Client: The target is large ribosomal subunit protein uL22 from unclassified Candidatus Omnitrophota.

Target sequence: MITRASARYVRISPRKTRKVMDMVRGMSVVKAEALLSHLSKRPCLYIKRVLKSAVDSADKLFHIPASSLYISLIKADQGPIIKRFKAASMGRAGEFLHRTSHIIIELDKIKVPERKVTVKTGKTEKEVQIKKKQTTRRTERK

Starting minibinder: DDDDDGKIKPYRFIKDGVPYIMFAMRHDGRVIAVIKPIYEPYADIDVLMMTERQFRELKRELLQ

Structure prediction before any mutation:
């Protein structure tokens, strides 16, 4: 374990968060950040923040670039229930109970030579192309 | 809600004696999938994007 980051009392259910966590566990930081940014779902936003914090710590404390890191541990612990007051509702309807999560991410250095796991997925685009610089103008190939 | 768009569905399978999991979700009329070995702490994982038809064929190949 190189670095660890956490966020306490995140206002999202552990169940929804864990589904995203299972998907990115064991993935390189570079690929995980790209995927989390592409999806833009609430769990992805919180996970991305904690991941960025851990990456920044690894860079600042140990001078290890994100390209050398993978997600070695990612979990959501159940936090306490938070009472919230919703001003748009009147009377009793203004109190709501929200579950919280504690998000924990640990990063480790990729120590073995990278080995691509080859599964015959074959007939698909190899990558989500959200990073194309041409997003401001739609570019078509014939 | 969190149903169709962005709902992540897991699919488990075995290939060449190695257990894998595929996480799939719908996004912008396509399917995004991540396939990784279950018991390895790190893998060079590709993020795949495909049509619904391609995904049905992929499921048929992997989950048979």
């Amino acid at each position: 374990m190189i670095t660890r980051a956490s966020a306490r009392y995140v206002r999202i259910s552990p169940r929804k968060t864990r589904k995203v966590m299972d998907m990115v566990r064991g993935m390189s930081v570079v690929k995980a950040e790209a995927l989390l940014s592409h999806l833009s779902k609430r769990p992805c936003l919180y996970i991305k923040r904690v991941l960025k914090s851990a990456v920044d710590s690894a860079d600042k404390l140990f001078h290890i670039p994100a390209s050398s890191l993978y997600i070695s541990l990612i979990k959501a612990d159940q936090g306490p229930i938070i009472k919230r007051f919703k001003a748009a509702s009147m009377g009793r309807a203004g109190e709501f109970l929200h579950r919280t999560s504690h998000i924990i991410i640990e990063l480790d250095k990729i120590k073995v030579p990278e080995r691509k796991v080859t599964v015959k997925t074959g007939k698909t685009e190899k990558e989500v192309q959200i990073k194309k610089k041409q997003t401001t103008r739609r570019t078509e190939r014939k | 809600d969190d149903d169709d768009d962005g709902k992540i569905k897991p699919y488990r399978f075995i290939k060449d004696g190695v257990p894998y999991i595929m996480f799939a979700m719908r996004h912008d009329g396509r399917v995004i999938a991540v396939i990784k070995p279950i018991y390895e702490p790190y893998a060079d994982i590709d993020v795949l994007m495909m049509t619904e038809r391609q995904f049905r064929e992929l499921k048929r190949e992997l989950l048979q």

Consultant: All structures and outcomes here are model predictions, so experiments might show something different.

Client: What does the first trial do, with binder substitutions p.Lys36Val, p.Pro37Met, p.Ile45Gln and p.Leu62Trp?

Consultant: It is predicted to diminish binding greatly, leaving no reliable pose. Binder Lys36 originally hydrogen-bonds to the backbone of target Asp22, Met23 and Arg25, which valine's side chain cannot do. Glutamine also puts a polar group where binder Ile45 meets target Met27. Either could matter, but neither is isolated.

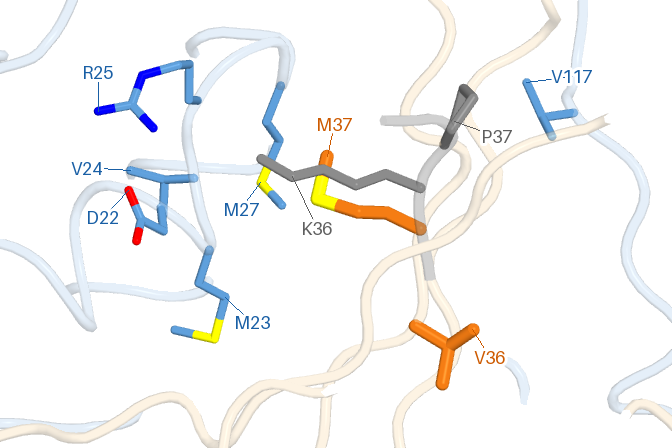
Substitutions p.Lys36Val and p.Pro37Met on the earlier pose, with old side chains gray, new ones orange, and target residues including Asp22, Met23, Arg25 and Val117 blue. Dashes in these pictures mark polar contacts in a single prediction; the description keeps to bonds found in a majority of the models.

Client: What about p.His27Lys, p.Tyr42Asn, p.Met49Leu and p.Arg53Lys?

Consultant: The modelled interaction gets much weaker, and the binder's placement becomes uncertain. Binder Tyr42 lies against target Ser28, Tyr70, Ile110 and Glu114, a patch that asparagine is probably too small to cover. Replacing binder His27, which rests on target His38, may contribute.

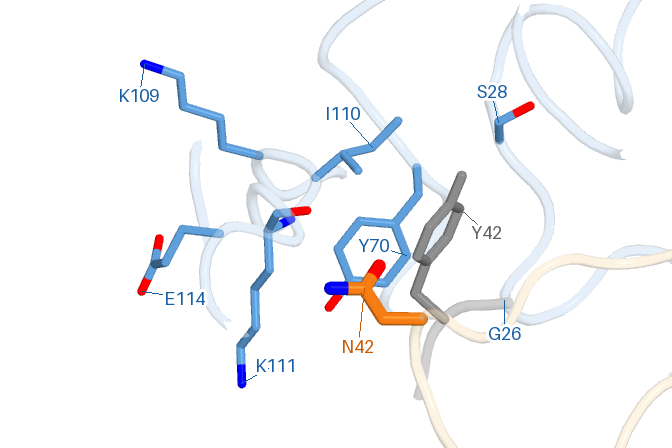
Substitution p.Tyr42Asn, with target Ser28, Tyr70, Ile110 and Glu114.

Client: And p.Asp44Gln with p.Val47Asn?

Consultant: That pair is expected to hurt badly, with no dependable complex. Neutral glutamine cannot keep binder Asp44's salt bridge to target Lys31, which may outweigh any relief from repulsion by target Glu114. Binder Val47, which grazes target Leu35, also turns polar.

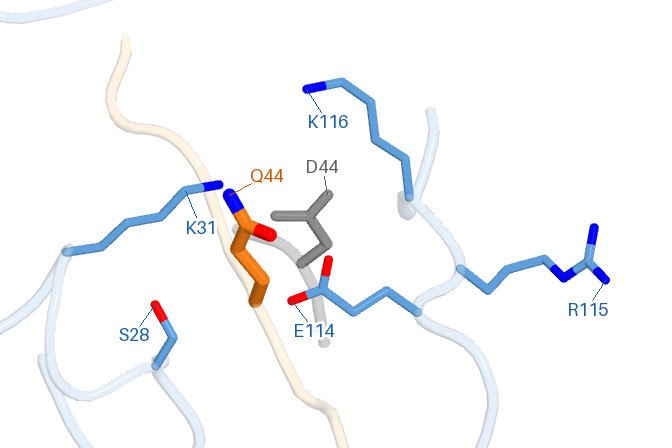
Substitution p.Asp44Gln on the earlier pose, with target Lys31 and Glu114.

Client: How do p.Met25Phe and p.Met49Val fare?

Consultant: They are predicted to diminish binding. Binder Met25 touches target Leu39, while phenylalanine also reaches target Met23 and Leu35. The pose shifts, bringing binder Ile32 against target His38, and binder position 49 loses a faint contact with target Thr124. These mostly added contacts don't explain the decline.

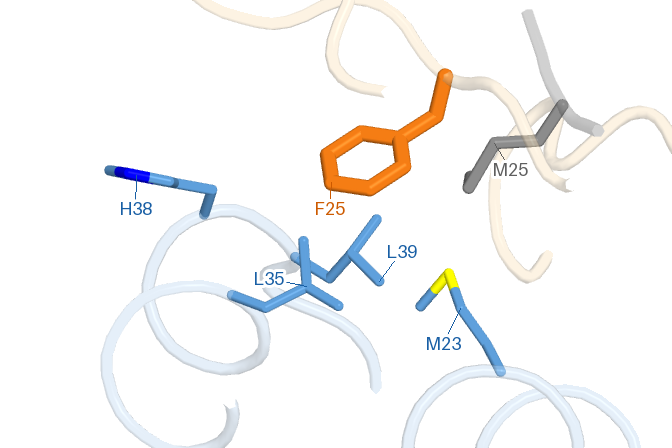
Substitution p.Met25Phe, with target Met23, Leu35, His38 and Leu39.

Client: What comes of p.Asp2Asn, p.Phe23Met, p.Ile45Tyr and p.Leu48Tyr?

Consultant: A far weaker modelled interaction, without a trustworthy pose. Binder Phe23 sits against target Asp22 and Met23, and binder Ile45 against target Met27. Removing one ring and introducing another may spoil the fit around these methionines.

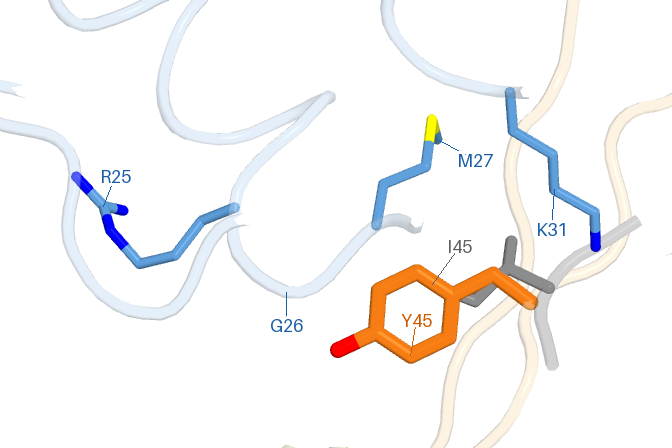
Substitution p.Ile45Tyr, with target Met27 and Lys31.

Client: Suppose the substitutions are p.Lys36Tyr and p.Asp44Trp?

Consultant: They are expected to hurt severely, and the binder cannot be placed with confidence. Bulky aromatics replace both the lysine that bonds to the target's backbone and the aspartate that pairs with target Lys31. Their size presumably cannot make up for those polar interactions.

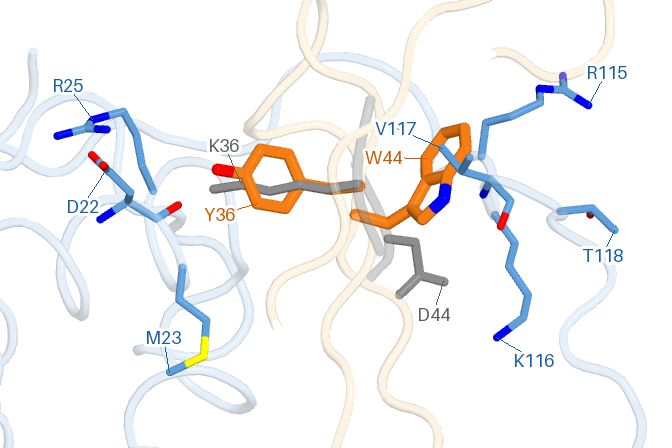
Substitutions p.Asp44Trp and p.Lys36Tyr on the earlier pose, with target Asp22, Met23, Arg25 and Lys116.

Client: What happens with p.Lys15Arg and p.Asp46Tyr?

Consultant: The modelled interaction gets much weaker, with no settled pose. Binder Asp46 forms salt bridges with target Lys31 and Lys116, whereas binder Lys15 only brushes target Thr118. Losing the negative charge is the likelier cause.

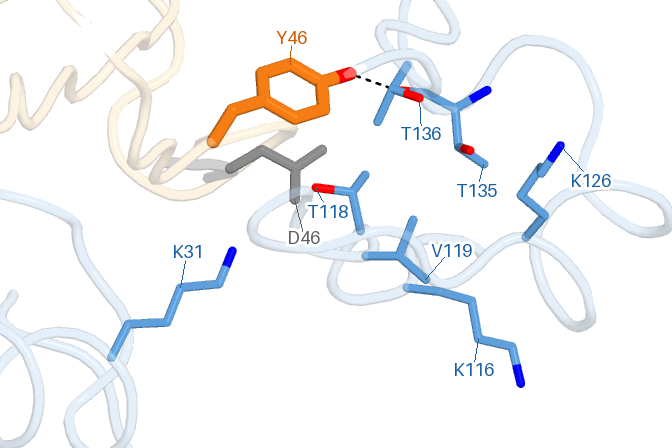
Substitution p.Asp46Tyr, with target Lys31 and Lys116.

Client: And the trial combining p.Ile35Tyr, p.Ile45Tyr, p.Asp46Glu and p.Val47Met?

Consultant: It is predicted to diminish binding sharply, and no credible complex emerges. Tyrosines replace the binder isoleucines that meet target Val119 and Met27. Glutamate keeps the charge that attracts target Lys31 but has a longer reach. Enlarging three consecutive binder loop residues may crowd this site.

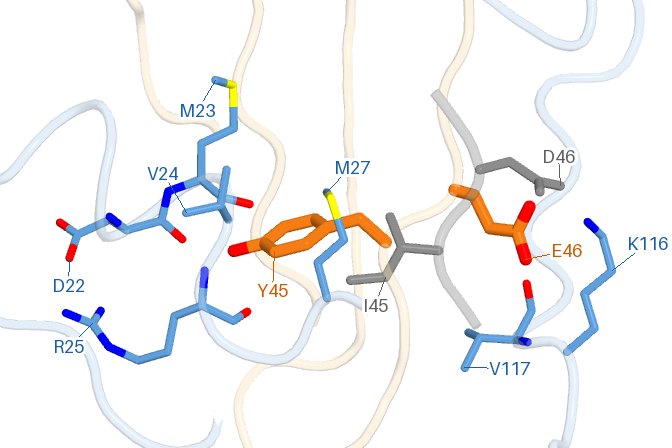
Substitutions p.Ile45Tyr and p.Asp46Glu on the earlier pose, with target Met23, Met27 and Lys116.

Client: What about p.Asp28Lys with p.Ile32Leu?

Consultant: This pair is predicted to boost binding. Binder Ile32 only skims target Leu35, His38 and Leu39, while leucine settles against target Leu35 in a shifted pose. Binder position 28 has no lasting contact before or after. Leucine's shape may fit better, though the charge reversal could also contribute. Both substitutions enter the parent sequence, the best design so far, on which trials build.

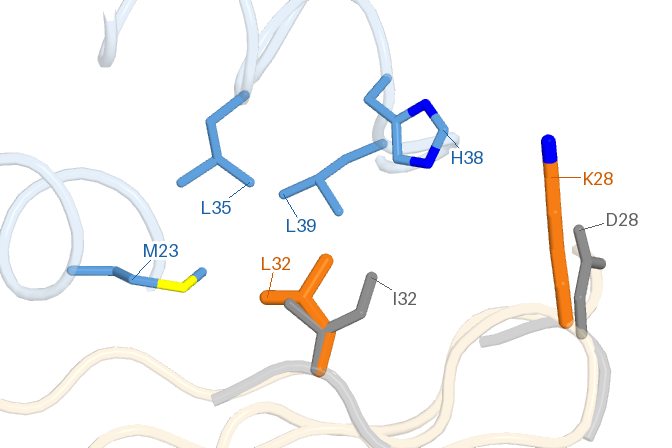
Substitutions p.Ile32Leu and p.Asp28Lys on the new pose, with target Leu35, His38 and Leu39.

Client: How do p.Lys15Arg, p.Val34Ile, p.Asp44His and p.Leu48Phe compare with that parent sequence?

Consultant: They are expected to hurt. As the pose shifts, binder position 34 adds target Met27 to its contact with target Met23, but histidine reduces the salt bridge with target Lys31 to a glancing touch. Binder positions 15 and 48 lose marginal contacts. The missing bridge may outweigh the added packing.

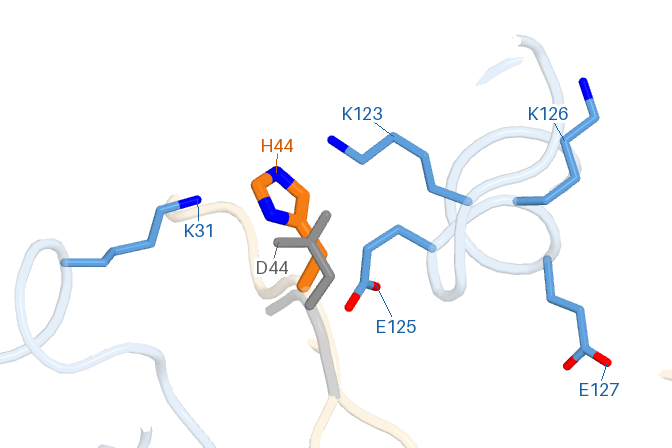
Substitution p.Asp44His, with target Lys31, Glu125 and Lys126.

Client: What do p.Asp3His and p.Asp5Glu do?

Consultant: The modelled interaction gets weaker. Binder Asp5 hydrogen-bonds to the backbone of target Ser40, whereas glutamate finds no stable partner and the pose moves. Binder position 3 has no steady contact either way, so aspartate's shorter reach at position 5 may be what matters.

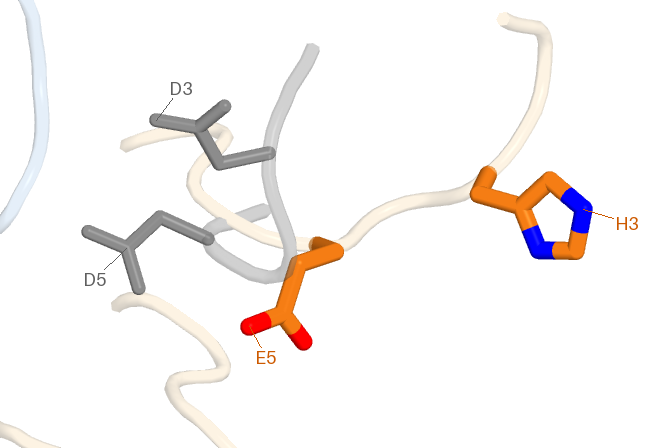
Substitutions p.Asp5Glu and p.Asp3His, with the old binder laid onto the new pose.

Client: And p.Lys28Arg, p.Val34Ile, p.Pro41Ser and p.Gln54Ile?

Consultant: Here the modelled interaction gets stronger, and all four join the parent sequence. On the binder's third strand, Ile34 spans target Met23 and Met27, where valine reaches only the former. Binder Arg28 and Ile54 newly graze target His38 and Gly122, respectively, while binder Ser41 keeps proline's light contacts. The pose adjusts, bringing binder Val18 and Glu40 against target Arg115, and binder Ile35 against target Val117. Fuller packing plausibly helps, but p.Val34Ile also appears in a losing trial and cannot take sole credit.

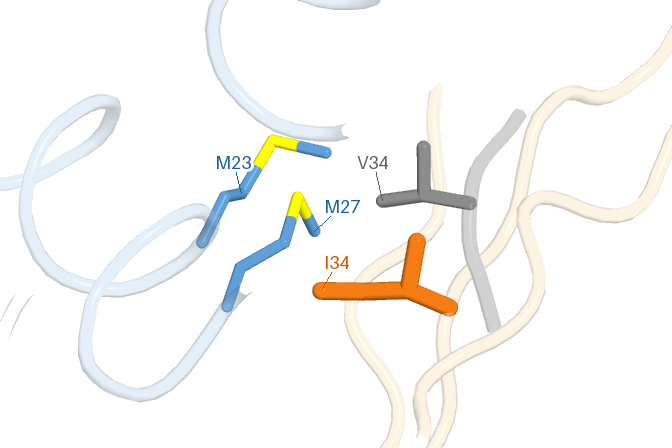
Substitution p.Val34Ile, with target Met23 and Met27.

Client: What follows from p.Gly6Asp, p.Phe23Leu, p.Leu32Phe and p.Glu61Trp?

Consultant: They are expected to hurt greatly, leaving the pose unresolved. Binder Gly6 bonds through its backbone to target Lys41, perhaps in a conformation that aspartate disfavors. Shrinking binder Phe23 beside target Met23 and enlarging binder Leu32 beside target Leu35 could also upset the fit.

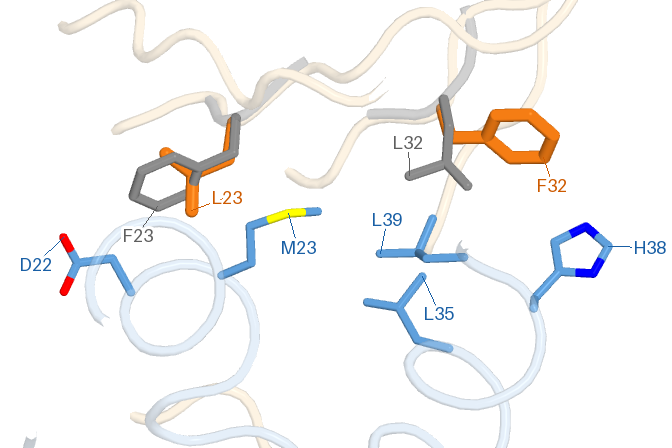
Substitutions p.Leu32Phe and p.Phe23Leu on the earlier pose, with target Asp22, Met23 and Leu35.

Client: How about p.Asp5Glu, p.Lys15Arg, p.His27Asp and p.Ser41Pro?

Consultant: That set is predicted to diminish binding. Glutamate at binder position 5 again loses target Ser40, along with target Lys41. Binder Asp27 keeps histidine's hydrogen bond to target His38 but no longer lies against target Leu39. The shifted pose also sheds packing against target Lys41, Arg115 and Val117, so the cost may be shared.

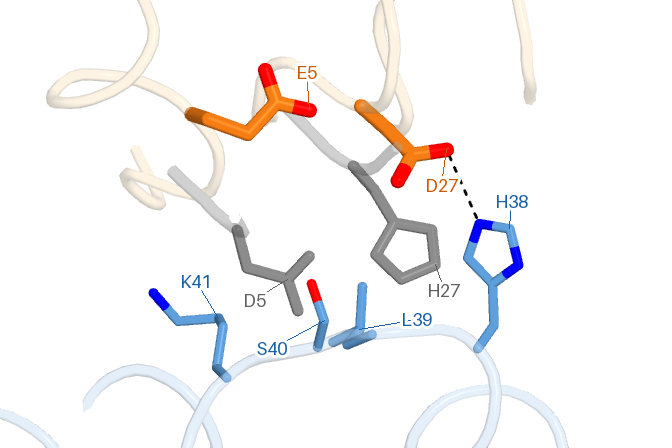
Substitutions p.His27Asp and p.Asp5Glu, with target His38, Leu39, Ser40 and Lys41.

Client: What is the effect of p.Met25Lys, p.Arg28Gln, p.Ala43Asp and p.Ile54Val?

Consultant: The modelled interaction becomes far weaker, with no convincing placement. Binder Met25 nestles against target Leu39 and Lys41, where lysine would probably face both a greasy surface and a like charge. Replacing binder Ala43 might also disturb its backbone hydrogen bond with target Gly26.

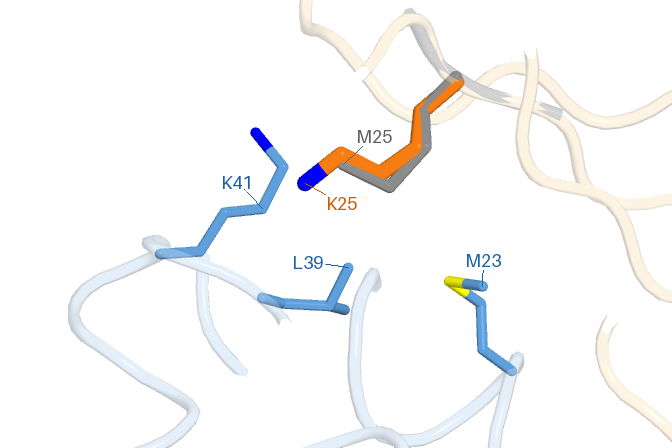
Substitution p.Met25Lys on the earlier pose, with target Met23, Leu39 and Lys41.

Client: And p.Val18Glu with p.Ile45Leu?

Consultant: Together they are expected to hurt badly, giving no reliable complex. Binder Val18 rests on target Arg115, and binder Ile45 on target Met27. Glutamate could in principle pair with arginine, and leucine stays hydrophobic, so the contacts offer no clear explanation. Losing beta-branched shapes may matter.

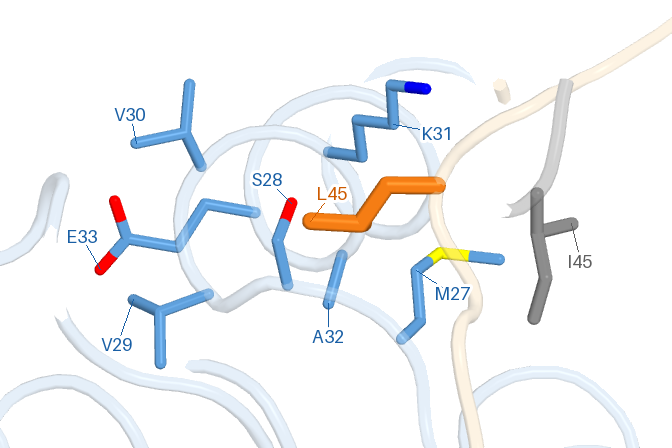
Substitution p.Ile45Leu on the earlier pose, with target Met27 and Lys31.

Client: What about p.Ile8Met and p.Glu61His?

Consultant: They are predicted to diminish binding greatly. Binder Ile8 fits against target Lys19, Val20, Met23 and Lys41, while methionine holds no steady contact. In the altered pose, binder His61 reaches target Lys123 and Thr124, binder Asp5 pairs with target Lys41, and binder Ser41 bonds to target Tyr70. However, backbone hydrogen bonds involving target Ser40 and Lys41 disappear, as does binder Leu58's contact with target Val119. The isoleucine may anchor the binder's N-terminal loop.

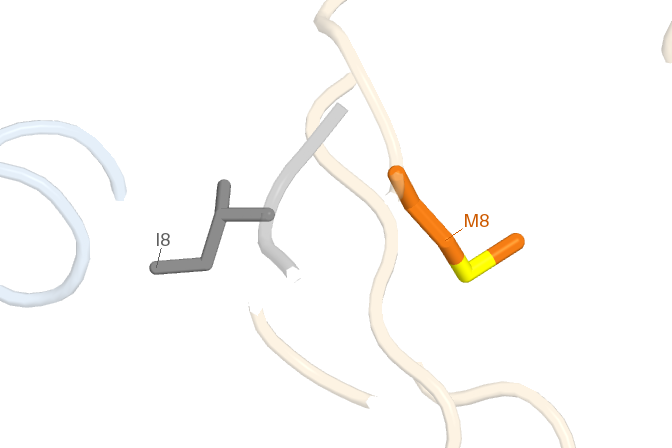
Substitution p.Ile8Met, with the old binder laid onto the new pose.

Client: Which design is best overall?

Consultant: The parent sequence carrying p.Asp28Arg, p.Ile32Leu, p.Val34Ile, p.Pro41Ser and p.Gln54Ile. Its modelled interaction is far stronger than the starting design's, and its interface is confidently predicted.

Final sequence: DDDDDGKIKPYRFIKDGVPYIMFAMRHRGRVLAIIKPIYESYADIDVLMMTERIFRELKRELLQ

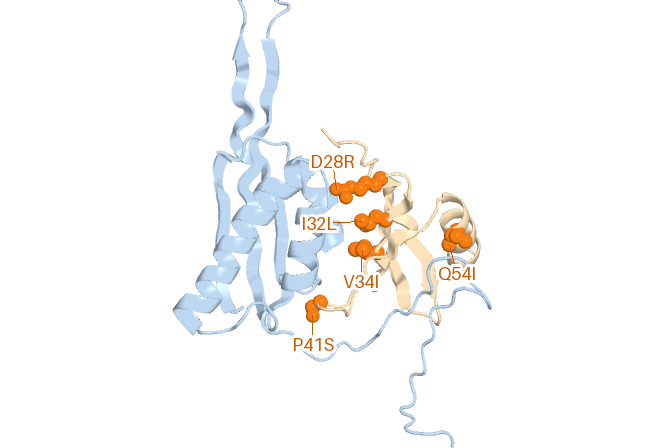
The whole final complex, with the target pale blue, the binder pale orange and side chains that differ from the start as orange spheres.

Client: So what does this target want from a binder?

Consultant: The predictions favor closely fitted hydrophobic side chains over target Met23, Met27, Leu35 and Leu39, supplied by binder Ile8, Phe23, Met25, Leu32, Ile34 and Ile45. Nearby, they favor binder Tyr42's ring against target Tyr70 and Ile110, and binder Val18 and Ile35 along the target loop from Arg115 to Val119.

Among polar residues, they favor binder Lys36 bonding to the target's backbone, binder Asp44 and Asp46 pairing with target Lys31, binder Asp5 at target Ser40, and binder His27 at target His38.

They argue against removing those loop charges, lengthening binder Asp5, putting a positive charge at binder position 25, or assuming that bigger rings and similar hydrophobic residues will fit. Because every trial combines substitutions, each single-position preference remains an inference.